# Stepwise replacements in a minibinder against a DUF3572 family protein

Target, a DUF3572 family protein: MIDSTGHRISAEQAEEIATQALVQMTSDPEQVGRFLATSGIGPEAIRTAAAEPGFLAGVLEFYMSDEALLLAFCENAGIRPTMIAAARHVLAKDLPNDA

Starting minibinder: VEEERRRIRREFLPEYLYNLEEFLLFFAEVAEEAAEAGPEEAEELLGAAFRRFRFYPRRLRRLVARYRRRLARIDRRQ

Backbone model:
């Protein structure tokens, strides 16, 4: 059961939230640069990194490490911050493939 | 409905990331030059590059707009 934050959120919903977060981050050159630097991803490797199962969870983790960035995204997207944590949990849980 | 949303996302992400990667590879070249210049000049060089290459940012924005419109269409049909 995936209900770690008091809301049920599907893998599809988590992926959609993370996709929206990715799109917003990549529209800002400073944020893209920070994400790549902290993740250790070179610009030439972003497609390869995106194929890894943990990529979208990593995008949300980037947001969760910067409260101002997180809150701005949540306000802009109309998403509660607890939903971001729930989405990250769902996406990260699938990495171990645990039920 | 969830299957169609997933298909739309699966079509969008590879195309978006392909175009983003090409854009970022250009900026990696600029960033190498900027590394010799210092932090303020580096930010200015990157900002100028973004402004000069409106084609790539415009294409990325068009892909996002199409993605959002496709999802909104599904939501309206309910």
């Amino acid at each position: 059961m995936i209900d770690s934050t008091g809301h049920r959120i599907s893998a599809e919903q988590a992926e959609e939230i993370a996709t929206q977060a990715l799109v917003q981050m990549t529209s800002d050159p400073e944020q893209v640069g920070r994400f790549l630097a902290t993740s250790g991803i070179g610009p030439e490797a972003i497609r390869t990194a995106a194929a890894e199962p943990g990529f979208l969870a990593g995008v949300l983790e980037f947001y969760m490490s910067d409260e101002a960035l997180l809150l701005a995204f949540c306000e802009n997207a109309g998403i509660r911050p607890t939903m971001i944590a729930a989405a990250r949990h769902v996406l990260a849980k699938d990495l171990p493939n645990d039920a | 409905v969830e299957e169609e949303r997933r298909r739309i996302r699966r079509e969008f992400l590879p195309e978006y990331l392909y175009n983003l990667e090409e854009f970022l590879l250009f900026f990696a070249e600029v960033a190498e030059e900027a590394a010799e210049a210092g932090p303020e000049e580096a930010e200015e060089l990157l900002g100028a590059a973004f402004r000069r290459f409106r084609f790539y940012p415009r294409r990325l924005r068009r892909l996002v707009a199409r993605y959002r419109r496709r999802l909104a269409r599904i939501d309206r049909r309910q």

All structures and outcomes here are computed predictions, with no laboratory measurement behind them.

## Step 1: E2A and L17V

In the binder's first helix, E2 has no steady target contact, and L17 grazes target L22, I46, R47 and A50. The E2A/L17V variant is predicted to bind about as well as the starting design. V17 rests against target I46, R47 and A50, and A2 brushes target E12, apparently with little net effect. The starting design remains the template, the best design so far and the basis for the next step.

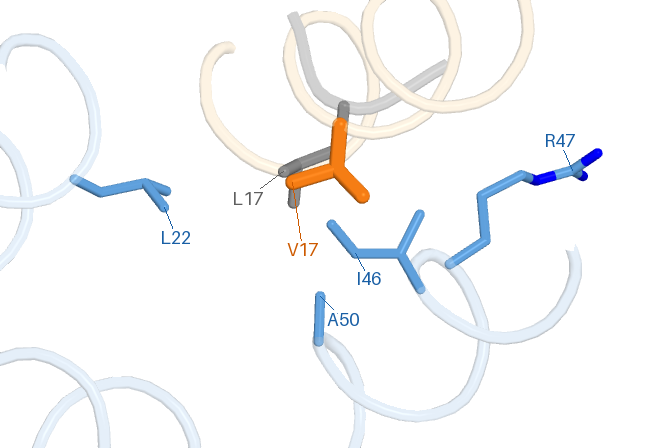
L17V beside target L22, I46, R47 and A50, with the old side chain gray, the new one orange and target residues blue. Each close-up shows one of several predicted models, with close polar atoms joined by dashes; a bond that most other predictions lack is treated as absent in the text.

## Step 2: L13A and L17Y

Binder L13 lies against target T19, and L17 skims target L22, I46, R47 and A50. With L13A and L17Y, modelled binding ends up far worse. The variant has no reliable placement on the target. Alanine may leave a gap, or tyrosine may crowd the site, but the two effects cannot be separated. The template stands.

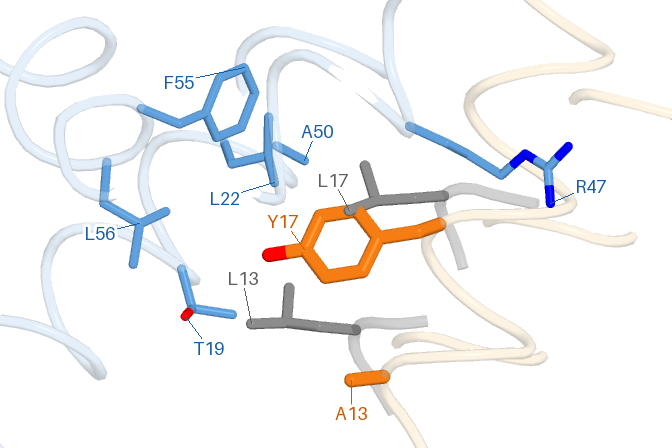
L17Y and L13A overlaid on the template's pose, near target T19, L22, R47 and A50.

## Step 3: E22G, L25V and A28Q

Binder E22 has no stable partner, L25 contacts target E44, and A28 just reaches target P43. The binder bearing these replacements is predicted to engage the target more tightly than the template does. V25 contacts both P43 and E44, Q28 settles against P43, and G22 stays off the interface. Binder E2 and E21 gain hydrogen bonds to target S10 and the R47 backbone, respectively. Fuller coverage of the P43 loop may explain the gain, and this variant becomes the template.

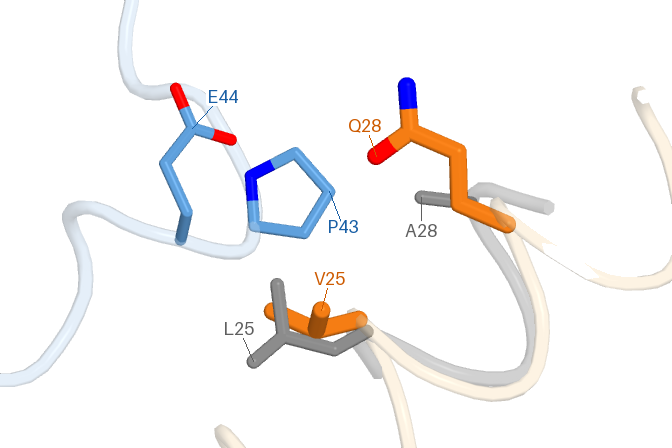
L25V and A28Q beside target P43 and E44.

## Step 4: Y18Q, L24D and R68W

Binder Y18 leans on target R47, L24 contacts target V32 and P43, and R68 grazes target V23. These replacements are expected to leave the binder far less able to bind. No dependable bound arrangement emerges. Placing aspartate's charge against a nonpolar patch is a plausible cause, though the other replacements may contribute. None is kept.

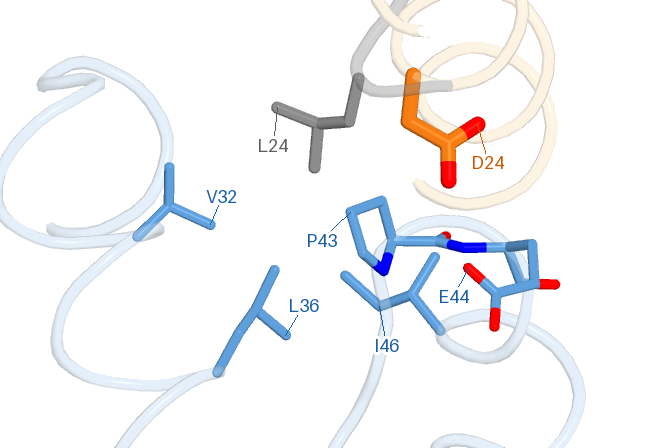
L24D overlaid on the template's pose, near target V32, L36, P43 and I46.

## Step 5: E2A, P57R and R68N

Binder E2 hydrogen-bonds to target S10 but presses against the like-charged target E12. In the binder's second helix, P57 has no steady contact and R68 brushes target V23. With all three replaced, predicted binding ends up better. A2 only skims E12, and neither R57 nor N68 makes a lasting contact. Relief of charge repulsion may help, and that close approach is absent in step 1, where the variant containing E2A brings no gain. All three replacements enter the template.

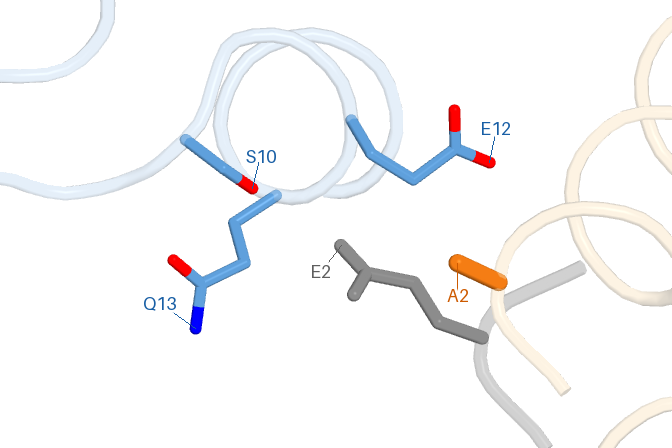
E2A beside target S10, E12 and Q13.

## Step 6: R9Q, F12L and Q28L

Binder R9 forms salt bridges with target E15 and E16, F12 covers target T19 and V23, and Q28 meets target P43. The binder bearing these replacements is modelled to engage far less tightly than the template, which is retained. Its position is too uncertain to assign contacts. Losing a positive charge by the glutamates and shrinking the aromatic side chain could both contribute.

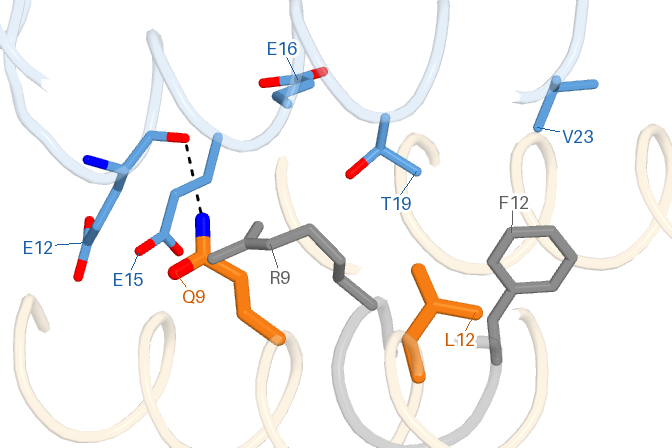
R9Q and F12L with target E15, E16, T19 and V23.

## Step 7: R9M, E21F and R57M

Binder R9 pairs with target E15 and E16, while R57 has no steady partner. Binder E21 lies along target E44, I46 and R47, forming a salt bridge with R47. The variant is predicted to be far less able to bind, and the template stays. No trustworthy pose results, possibly because nonpolar side chains at 9 and 21 cannot satisfy the charged and polar groups opposite them.

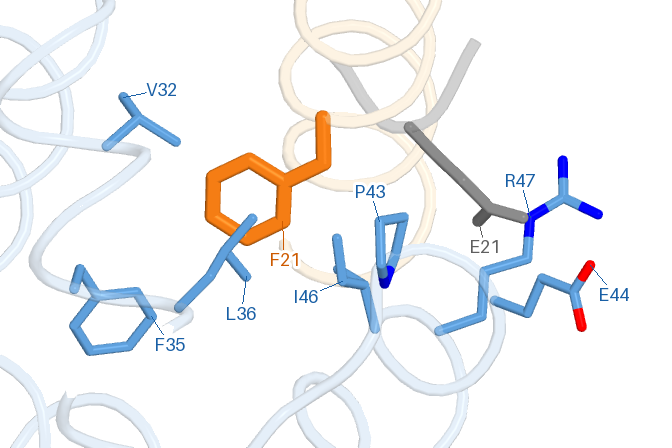
E21F with target P43, E44, I46 and R47.

## Step 8: Y16F, F23L and Q28R

Binder Y16 hydrogen-bonds to target T26, while F23 and Q28 rest on target P29 and P43, respectively. After these replacements, computed binding ends up worse. F16 contacts target V23 and T26 but lacks the hydroxyl for the hydrogen bond, and L23 loses P29. A new salt bridge from R28 to target E44 apparently fails to compensate. The template is unchanged.

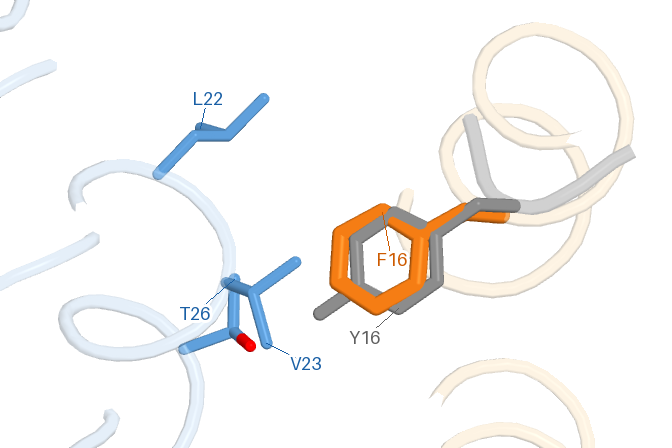
Y16F beside target L22, V23 and T26.

## Step 9: L17V, L24M and F55R

Binder L17 lightly touches target L22, I46, R47 and A50, L24 contacts target V32 and P43, and binder F55 has no steady contact. The binder bearing these replacements is expected to engage more tightly than the template, and takes its place. V17 sits against target R47 and A50, M24 spans target P29, V32 and I46, and R55 stays unengaged. Binder E21 trades its R47 salt bridge for a hydrogen bond to the target I46 backbone. Flexible methionine may fit this nonpolar patch better, although its effect is not isolated.

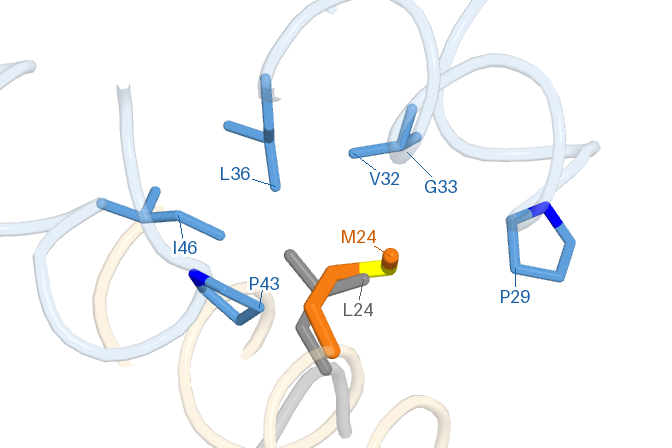
L24M among target P29, V32, P43 and I46.

## Step 10: M24L, E43R and F53T

Binder M24 spans target P29, V32 and I46, whereas binder E43 and F53 lack steady contacts. For this combination, predicted binding ends up far worse, so the template holds. L24 keeps only V32. Binder V17 gains contact with target I46, but L20 loses it, and E21 loses its hydrogen bonds to the target backbone. A looser hold around I46 may be responsible, though the second-helix replacements could also disturb the binder's fold.

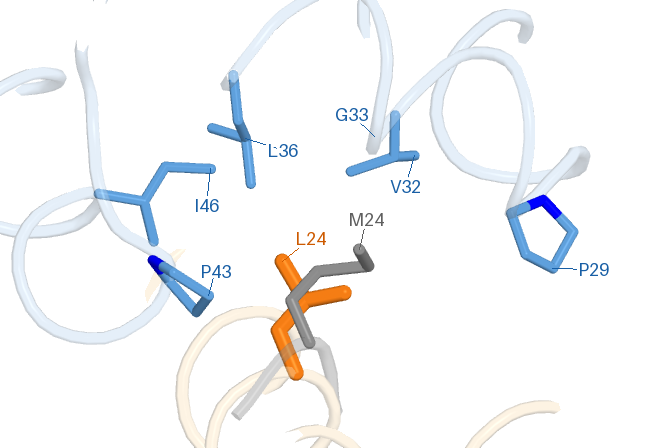
M24L among target P29, V32, P43 and I46.

## Step 11: E21Q and E44R

Binder E21 lies against target E44 and hydrogen-bonds to the backbone of target I46 and R47. The binder's own E44 has no steady contact. The E21Q/E44R variant is predicted to be better able to bind, and becomes the template. Q21 keeps those bonds and adds one to the target E44 backbone, while binder R44 stays off the interface. The amide can donate as well as accept hydrogen bonds and avoids repelling target E44, which probably helps. The binder's more positive overall charge may also suit this acidic target.

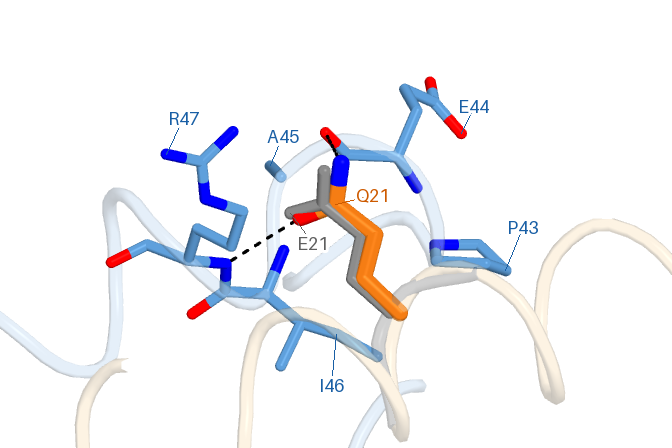
E21Q beside target P43, E44, A45, I46 and R47.

## Step 12: V17L and M24L

Binder V17 contacts target I46, R47 and A50, and M24 covers target P29, V32 and I46. The binder bearing both leucines is computed to engage less tightly than the template. L17 only grazes its site and L24 retains just V32, while binder R5 shifts its salt bridge from target E12 to E16. Leucine's shape seems a poorer fit at one or both positions, and neither replacement is kept.

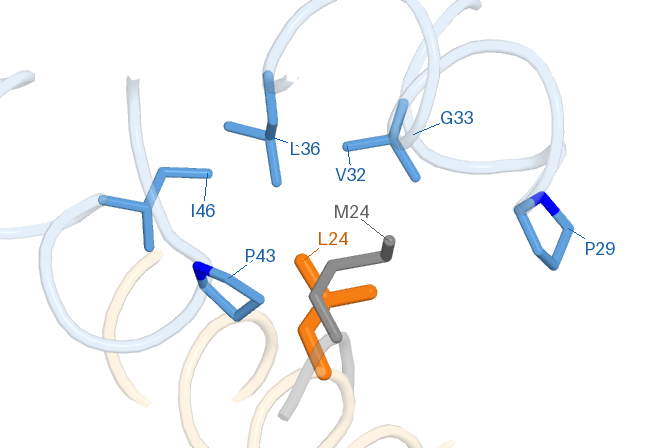
M24L with target P29, V32, L36 and I46.

## Step 13: F27M and L71S

Binder F27 lies over target P29 and E30, and L71 brushes target E16. The F27M/L71S variant is expected to be less able to bind. M27 keeps only P29, S71 has no steady contact, and binder M24 loses P29. The flat ring may cover this surface better and support M24. The template remains.

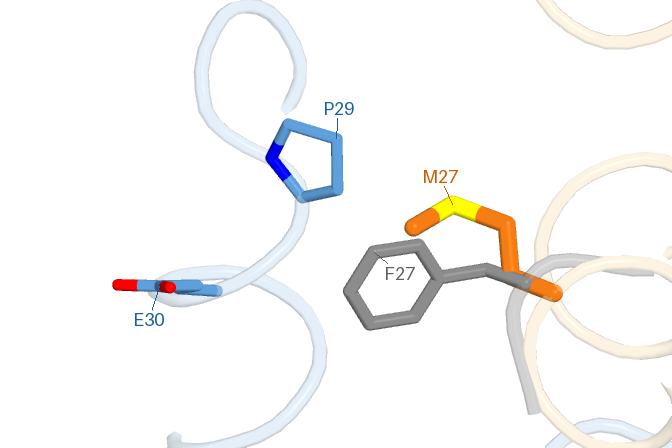
F27M beside target P29 and E30.

## Step 14: R5N, R9S and R57Q

Binder R5 forms a salt bridge with target E12, R9 bridges target E12, E15 and E16, and R57 hydrogen-bonds to the target S27 backbone. Without these arginines, modelled binding ends up far worse. N5 and S9 merely skim the target, Q57 disengages, and binder Y67 loses target E16. Binder R6 picks up target E12 and L13 reaches target L56, but the lost charge pairing probably outweighs both. The variant is dropped.

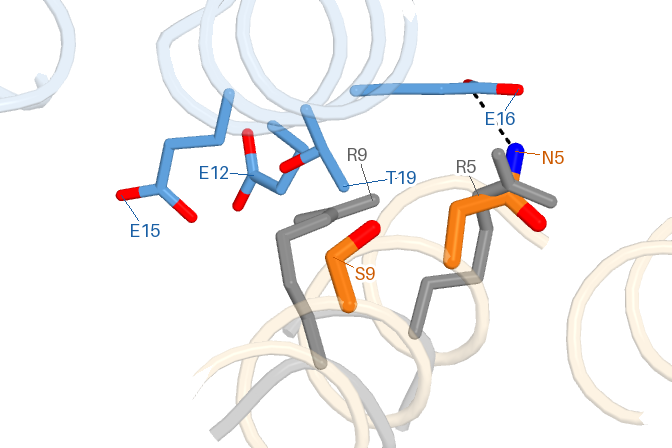
R9S and R5N facing target E12, E15, E16 and T19.

## Step 15: V17I, E33R and R57Q

Binder V17 contacts target I46, R47 and A50, E33 has no steady partner, and R57 bonds to the target S27 backbone. The binder bearing these replacements is predicted to engage less tightly than the template, which is kept. I17 retains valine's contacts and adds target F55, but Q57 only brushes S27. Binder R6 loses its salt bridge to target E15, and Y67 its hydrogen bond to target E16. These polar losses may outweigh the extra packing.

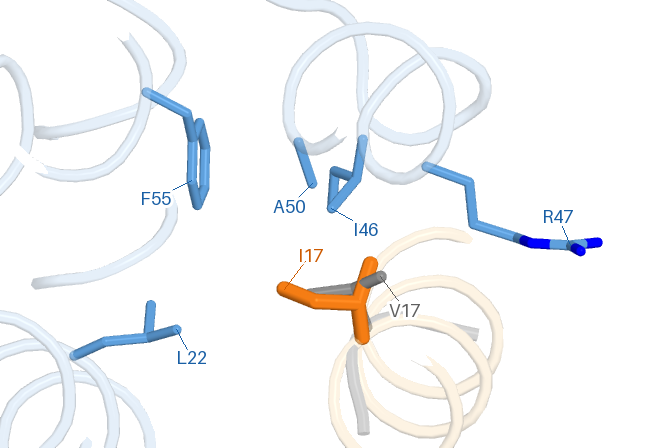
V17I among target L22, I46, R47, A50 and F55.

## Step 16: L13F and Y16W

Binder L13 grazes target T19, L22 and L56, while Y16 contacts target V23 and hydrogen-bonds to T26. The L13F/Y16W variant is predicted to be far less able to bind. F13 reaches target L22, A50 and F55. W16 also meets target L22 and F55 and still bonds to T26, but leaves V23. Contacts around target E12 rearrange too. The contacts do not readily explain so large a drop, though the bulkier rings may shift the helix. The template stands.

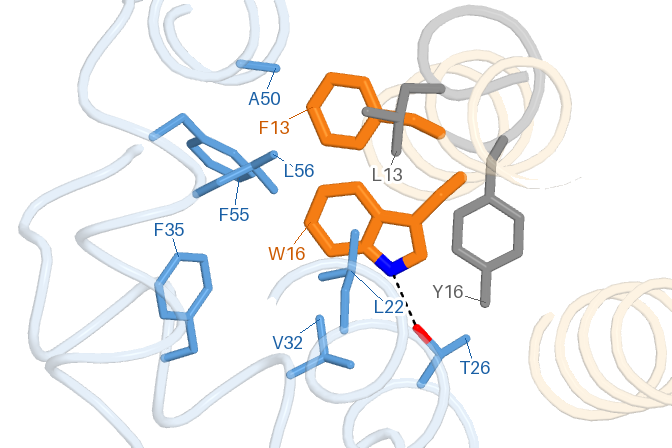
Y16W and L13F among target L22, T26, A50, F55 and L56.

## Final design

The best design overall is the template from step 11, predicted to bind far better than the start, with a confidently modelled interface. It carries E2A, L17V, E21Q, E22G, L24M, L25V, A28Q, E44R, F55R, P57R and R68N.

Final sequence: VAEERRRIRREFLPEYVYNLQGFMVFFQEVAEEAAEAGPEEAERLLGAAFRRFRRYRRRLRRLVARYNRRLARIDRRQ

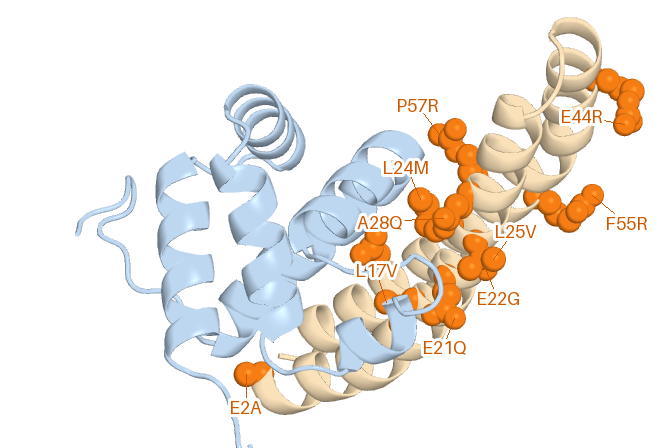
The final complex, with the target pale blue, the binder pale orange and side chains that differ from the start as orange spheres.

## What the predictions favor

The binder's first helix carries most of the interface, supported by R57, V64 and Y67 on the second. Because replacements come in groups, preferences at single positions are inferences.

Opposite target E12, E15 and E16, the predictions favor arginines at binder positions 5, 6 and 9, with no negative charge at 2. Binder F12, Y16 and L20 cover target T19, V23 and T26, with tyrosine supplying a hydrogen bond. Around target P29 and V32, the favored set is flexible M24 flanked by aromatic F23 and F27. From target P43 to A50, it is compact valines at binder 17 and 25, glutamine at 28, and a neutral amide at 21 that bonds to the target backbone.

The predictions disfavor combinations that remove binder R9, put aspartate or leucine at 24, replace the rings at 23 or 27, or add bulk at 13, 16, 17 or 21, even where the larger side chains reach more of the target.